Engineer: The target is the arginine repressor from Eubacteriales: MSKQRRQQALLELISEYEIDTQEELTRRLQALGFETTQATVSRDIRELKLEKVSYGSGKHRYAASLEPDTGTHASYQHVMASCILSIEAAQNIIVVKTVSGMAMAVGAAIDNLSVEGIMGCIAGDDTLFLAIKDGQQAEHIIGEIKKCC

The starting minibinder is: SGEELEIVARIVSYGIERMRRAAERGDEDRFYELFTNYMRFLLMLPPELREEQARRLRRALREGERELRRLAAQ

The predicted pose of the binder on its target:
């Protein structure tokens, strides 16, 4: 109960406010009624893959990253590509595994790329199937998906 | 861009609908998993693409928590 709710409250706070220290984040969580410490908040930050990001002029705030030491925000397409866990071809179907719940979002991003040879897609929860016209083109199409726009 | 904003808004709307259905089923673990994954997605984006959508997702979180509490009281 407390860990799950604490982590949701943490995400809410950093989405709404420019918070740049773990001490301040801890104080805000305590003000919301959570019995927590900086050590616990530090672990939460690591588990949620959060890091401080510079906005220039010495301003910082917490943001999410798949690579902890990257300090720049990516384009929409790059962020969606980071939700892809694997891409494999099975003859005329390309199977894309995604972060849980994100298959439809990844599918929308891929559709926006307008890659020639993709006939359509079906998205579940964590899996996207792309139907392709020519199975011999599967590796080329995968390559196009992996490129930034 | 306006196109990027529209796409992100549609993605968040989809996430909110899935969160709502999870809450209606009483699936607390799934509900919070969806919130975490969609909010982390938004937090990777530049602020101009995420601000309104993060507000929408936070509202959906509070609404779904009310539903989960209602079901737990039955």
């Amino acid at each position: 109960m407390s860990k799950q709710r604490r982590q949701q409250a943490l995400l809410e706070l950093i989405s709404e406010y420019e918070i740049d220290t773990q001490e301040e984040l801890t104080r805000r969580l305590q003000a919301l009624g959570f019995e927590t410490t900086q050590a616990t908040v530090s672990r939460d930050i690591r588990e949620l893959k959060l890091e401080k990001v510079s906005y220039g002029s010495g301003k910082h705030r917490y943001a999410a990253s798949l690579e902890p030491d990257t300090g720049t925000h990516a384009s929409y397409q790059h962020v969606m590509a980071s939700c892809i866990l694997s891409i494999e071809a099975a003859q005329n179907i390309i199977v894309v595994k995604t972060v849980s719940g994100m298959a439809m979002a990844v599918g929308a991003a891929i559709d926006n790329l307008s890659v020639e040879g993709i006939m359509g897609c079906i998205a579940g929860d964590d899996t996207l199937f792309l139907a392709i016209k020519d199975g011999q083109q599967a590796e080329h199409i995968i390559g196009e998906i992996k490129k930034c726009c | 861009s306006g196109e990027e904003l529209e796409i992100v808004a549609r993605i968040v709307s989809y996430g909110i609908e899935r969160m709502r259905r999870a809450a209606e089923r009483g699936d607390e673990d799934r509900f919070y998993e969806l919130f975490t994954n969609y909010m982390r997605f938004l937090l990777m984006l530049p602020p101009e693409l995420r601000e309104e959508q993060a507000r929408r997702l936070r509202r959906a979180l509070r609404e779904g928590e009310r539903e989960l509490r209602r079901l737990a009281a039955q």

Analyst: Every structure and outcome here is a computed prediction, with nothing measured in a lab.

Engineer: What do p.Ile7Phe and p.Met44Lys do together in the binder?

Analyst: Predicted binding is improved, and this mutant becomes the baseline. In the first helix, Ile7 lies against the target's Tyr76 and Asn112, while Phe7 meets Tyr76, Ala108 and Ala109. In the second helix, Lys44 keeps methionine's contacts with target Ala64, Leu66 and Val79 and adds a hydrogen bond to Ser82. Lysine's greasy stem and polar tip seem to suit that patch, though either swap could be responsible.

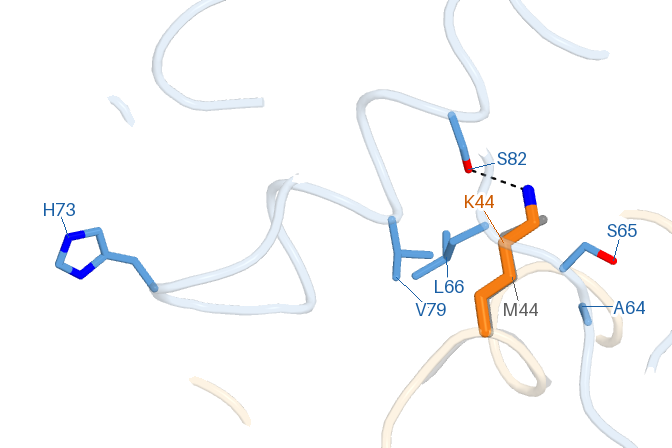
The p.Met44Lys swap, with the old side chain gray, the new one orange, and target residues including Ala64, Leu66, Val79 and Ser82 blue. Dashes in these pictures mark polar contacts in a single prediction; some don't hold up in repeat predictions, and the text doesn't count them.

Engineer: How about p.Leu43Met with p.Leu61Phe?

Analyst: That pair reduces predicted binding. Leu43, in the second helix, nestles against target Ile14, Ser15, Ala63 and Ala64, with a backbone-to-backbone hydrogen bond to Ala64. Met43 loses both links to Ala64. Binder position 61, in the third helix, only grazes the target either way, so position 43 is the likelier cause.

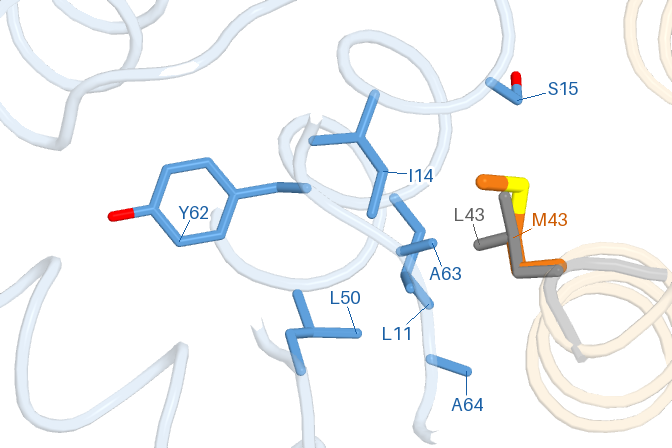
The p.Leu43Met swap beside target Ile14, Ser15, Ala63 and Ala64.

Engineer: And p.Leu43Pro alone?

Analyst: Predicted binding is greatly reduced, and the binder cannot be placed with confidence. Proline lacks an amide hydrogen and strains helices, so it plausibly disrupts the stretch of backbone that pairs with target Ala64.

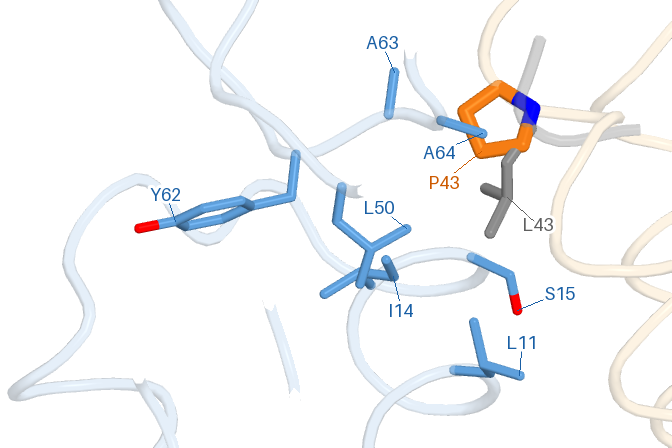
The p.Leu43Pro mutant laid onto the earlier design's pose, near target Ile14, Ser15 and Ala64.

Engineer: What does p.Leu43Tyr give?

Analyst: It reduces predicted binding. The binder shifts, with Tyr43 leaving leucine's site for target Leu66, Glu67 and Pro68. Binder Tyr32 also comes away from target Gln4, Arg5 and Gln8. The ring may be too bulky for the original arrangement.

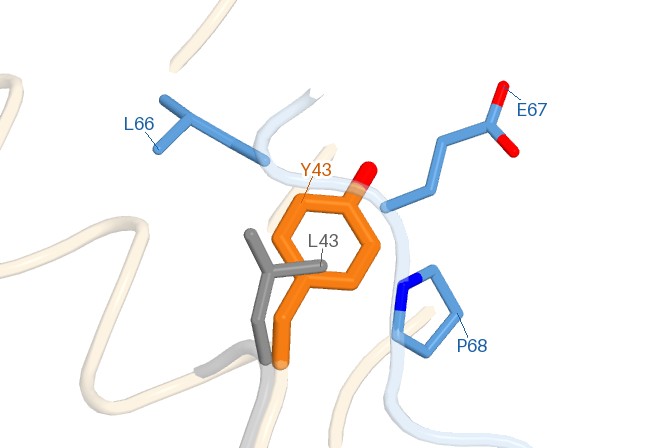
The p.Leu43Tyr swap, with the old binder laid onto the new pose, near target Leu66, Glu67 and Pro68.

Engineer: What happens with p.Tyr14Gln and p.Glu51Leu?

Analyst: Predicted binding is reduced. Tyr14, in the first helix, rests on target Met104, whereas Gln14 only brushes Met104 and Ala105. In the third helix, position 51 trades a glancing contact with target Arg61 for one with Ser15. Binder Leu43 also loses its hold on target Ala64. Poorer nonpolar cover of Met104 may matter, but the swaps are not separated.

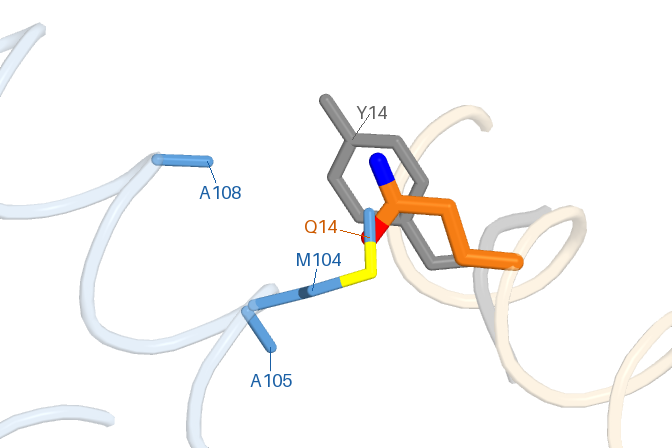
The p.Tyr14Gln swap beside target Met104, Ala105 and Ala108.

Engineer: And p.Tyr14Met with p.Thr36Ile?

Analyst: This mutant improves predicted binding, so both swaps join the baseline. Met14 keeps the contact with target Met104 and adds Ala105. In the second helix, Thr36 hydrogen-bonds to target Gln8 and touches Leu11; Ile36 gives up that bond but fits against Gln4, Gln7, Gln8 and Leu11. Broader nonpolar contact at either position could explain the gain.

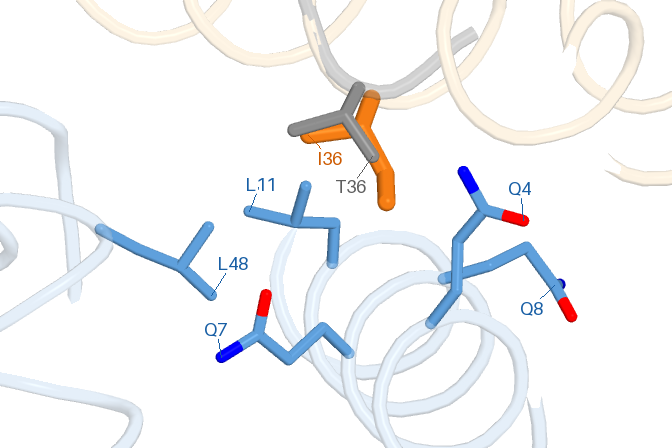
The p.Thr36Ile swap among target Gln4, Gln7, Gln8 and Leu11.

Engineer: What about p.Ala54Lys in the third helix?

Analyst: Predicted binding is essentially unchanged, and the baseline keeps alanine. Ala54 hardly reaches target Ser15, while Lys54 hydrogen-bonds to its backbone, and binder Arg58 gains salt bridges to target Glu12 and Glu16. Losses elsewhere, including binder Leu43's contact with target Ile14, may offset those gains.

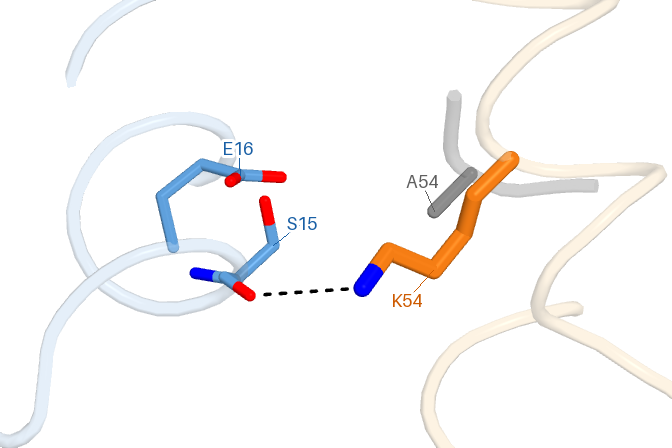
The p.Ala54Lys swap near target Ser15 and Glu16.

Engineer: What if p.Phe7Ile restores the starting residue?

Analyst: That leaves predicted binding about the same, so Phe7 stays. Ile7 still meets target Tyr76, and exchanges Ala108 and Ala109 for Asn112. This suggests that Lys44 supplies most of the first mutant's gain, although the baseline has changed in between.

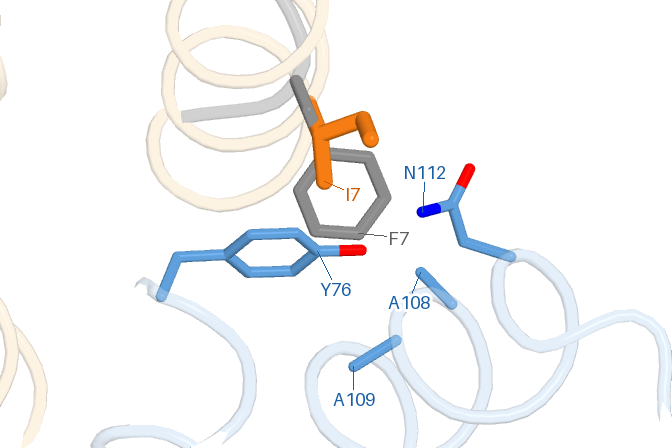
The p.Phe7Ile swap beside target Tyr76, Ala108, Ala109 and Asn112.

Engineer: How do p.Glu4Pro and p.Leu43Phe fare?

Analyst: Predicted binding is sharply reduced. Pro4 touches target Tyr76 just as Glu4 does, though it might unsettle the first helix. Phe43 contacts target Leu11, Ile14, Ser15 and Ala64, but leucine's backbone hydrogen bond to Ala64 is gone. The extra packing may be a poor substitute for that bond, but proline could share the blame.

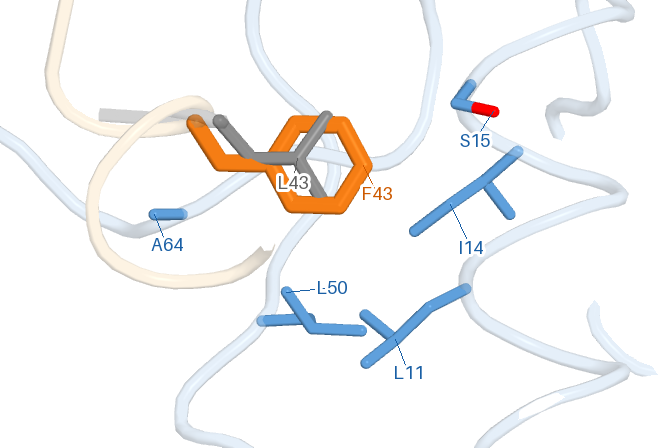
The p.Leu43Phe swap among target Leu11, Ile14, Ser15 and Ala64.

Engineer: What is the effect of p.Lys44Val?

Analyst: It reduces predicted binding. Val44 still touches target Ala64 and Leu66, but loses Val79 and the hydrogen bond to Ser82. Valine is short and has no polar tip, so this single swap supports the idea that the site rewards both reach and hydrogen bonding.

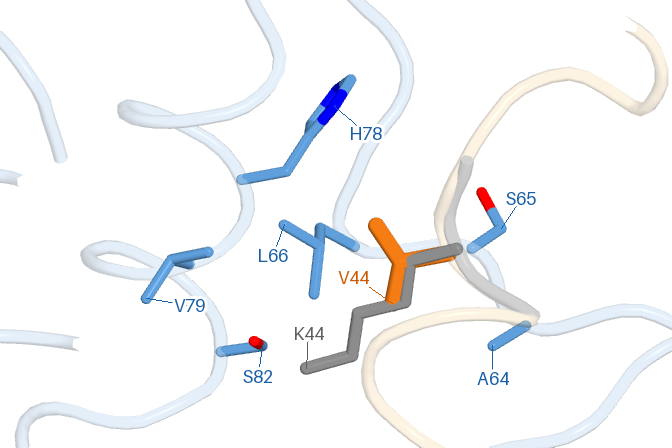
The p.Lys44Val swap near target Ala64, Leu66, Val79 and Ser82.

Engineer: And p.Phe7Met together with p.Phe41Val?

Analyst: With those, predicted binding is reduced. Met7 holds on to target Tyr76 and Ala108, trading Ala109 for Asn112. Phe41, in the second helix, spans target Val79, Met80 and Met102, while Val41 reaches only Met102. Since position 7 tolerates isoleucine, uncovering this hydrophobic patch is the more probable cause.

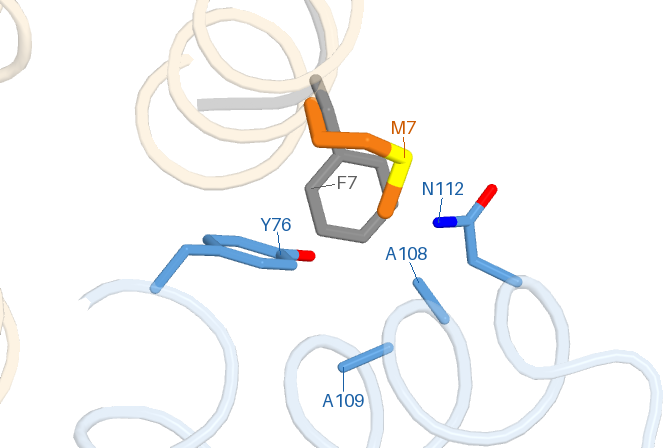
The p.Phe7Met swap beside target Tyr76, Ala108, Ala109 and Asn112.

Engineer: What about p.Asn37Ser with p.Leu43Met?

Analyst: Predicted binding is reduced by a wide margin. In the second helix, Ser37 preserves asparagine's hydrogen bond to the backbone of target Ser100, but leans on Met102 instead of Val99. Met43 touches target Ile14 and Ala64, yet again lacks the backbone bond. Both Met43 mutants lose that bond and fare worse, which implicates methionine without isolating it.

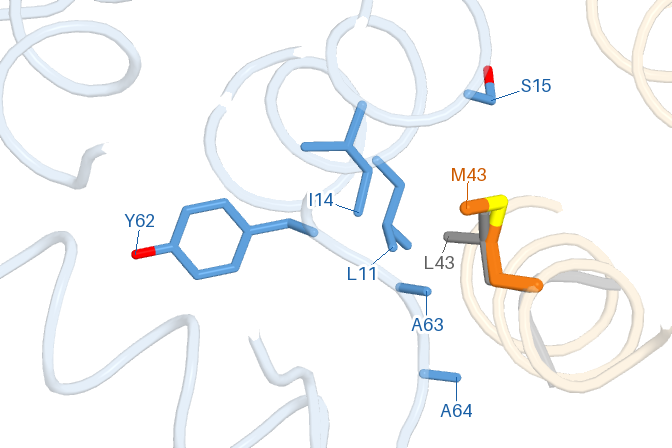
The p.Leu43Met swap near target Leu11, Ile14, Ser15 and Ala64.

Engineer: How does p.Phe7Trp compare?

Analyst: Predicted binding is effectively unchanged, and the swap is not kept. Trp7 lies against target Tyr76 and Ala108, with Asn112 replacing Ala109. Every residue tried here reaches Tyr76, so the site appears to accept hydrophobic side chains of quite different sizes.

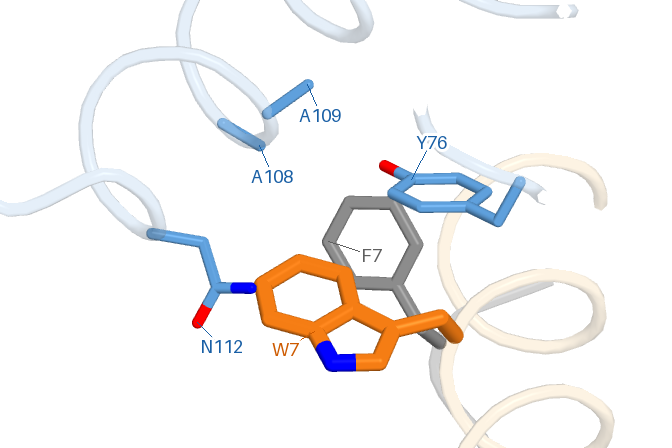
The p.Phe7Trp swap beside target Tyr76, Ala108, Ala109 and Asn112.

Engineer: And p.Arg50Phe in the third helix?

Analyst: There is no real change in predicted binding, so Arg50 remains. It sits near the target's similarly charged Arg61, whereas Phe50 rests on target Ser15. Removing a repulsion might be expected to help, and the contacts do not clearly explain why it doesn't.

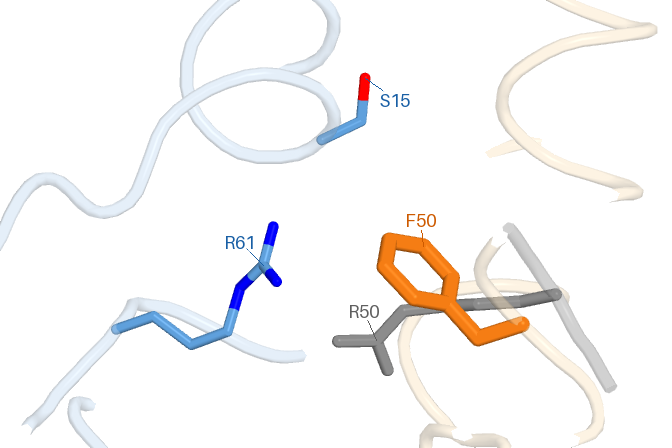
The p.Arg50Phe swap near target Ser15 and Arg61.

Engineer: What does p.Arg18Gln do in the first helix?

Analyst: It improves predicted binding and enters the baseline. Arg18 forms a salt bridge with target Asp125; Gln18 instead settles against Gly101 and hydrogen-bonds to its backbone. Glycine leaves its backbone accessible, which probably suits a shorter, neutral amide. Binder Arg30 still pairs with Asp125, so the lost bridge may cost little.

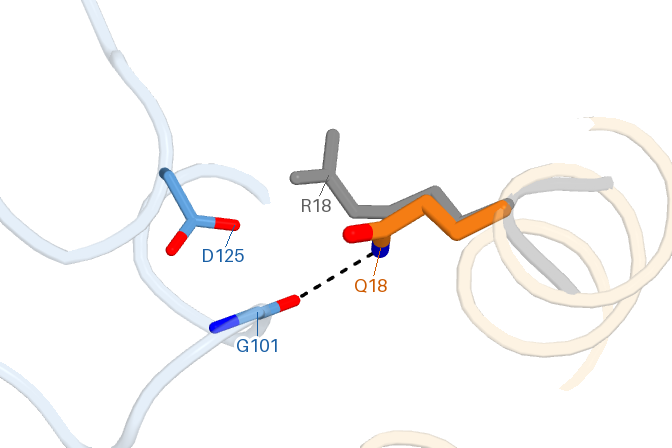
The p.Arg18Gln swap beside target Gly101 and Asp125.

Engineer: How about p.Ile36Leu with p.Glu51Leu?

Analyst: Predicted binding is reduced. Ile36 fits against target Gln4, Gln7, Gln8 and Leu11, but Leu36 merely skims Leu11, suggesting that branching matters as well as greasiness. Glu51 forms a salt bridge with target Arg61 in this baseline, while Leu51 finds no consistent partner. Either loss could account for the drop.

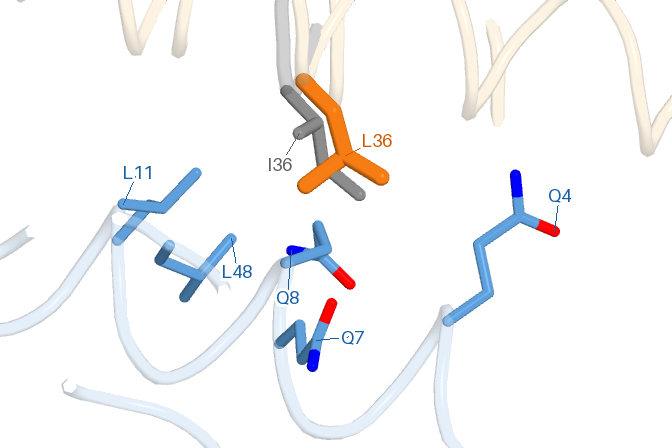
The p.Ile36Leu swap among target Gln4, Gln7, Gln8 and Leu11.

Engineer: Which design comes out best overall?

Analyst: The one carrying p.Ile7Phe, p.Tyr14Met, p.Arg18Gln, p.Thr36Ile and p.Met44Lys. Its predicted binding is greatly improved over the start, and its interface is modelled with confidence. Its sequence is: SGEELEFVARIVSMGIEQMRRAAERGDEDRFYELFINYMRFLLKLPPELREEQARRLRRALREGERELRRLAAQ

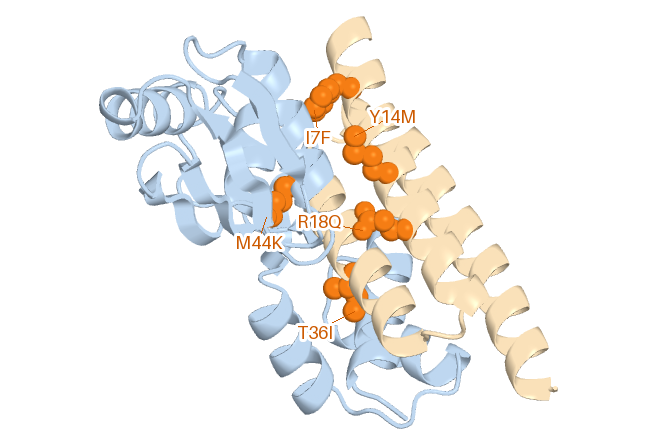
The whole final complex, with the target pale blue, the binder pale orange and the side chains that differ from the start as orange spheres.

Engineer: So what does this target want from a binder?

Analyst: The predictions favor an interface built around the binder's second helix. They prefer leucine at 43, with its backbone bonded to target Ala64, and a long, polar-tipped residue such as lysine at 44, reaching target Val79 and Ser82. Paired swaps point, less firmly, to isoleucine at 36 against target Gln8 and Leu11, and phenylalanine at 41 over target Val79, Met80 and Met102.

In the first helix, they favor glutamine at 18 for target Gly101 and, tentatively, methionine at 14 for target Met104 and Ala105. Position 7 accepts several hydrophobic residues, and new contacts from positions 50 and 54 bring no clear gain. The predictions argue against shortening 41 or 44, possibly against leucine at 36 or 51, and most consistently against replacing Leu43, since every mutant that does so has reduced predicted binding.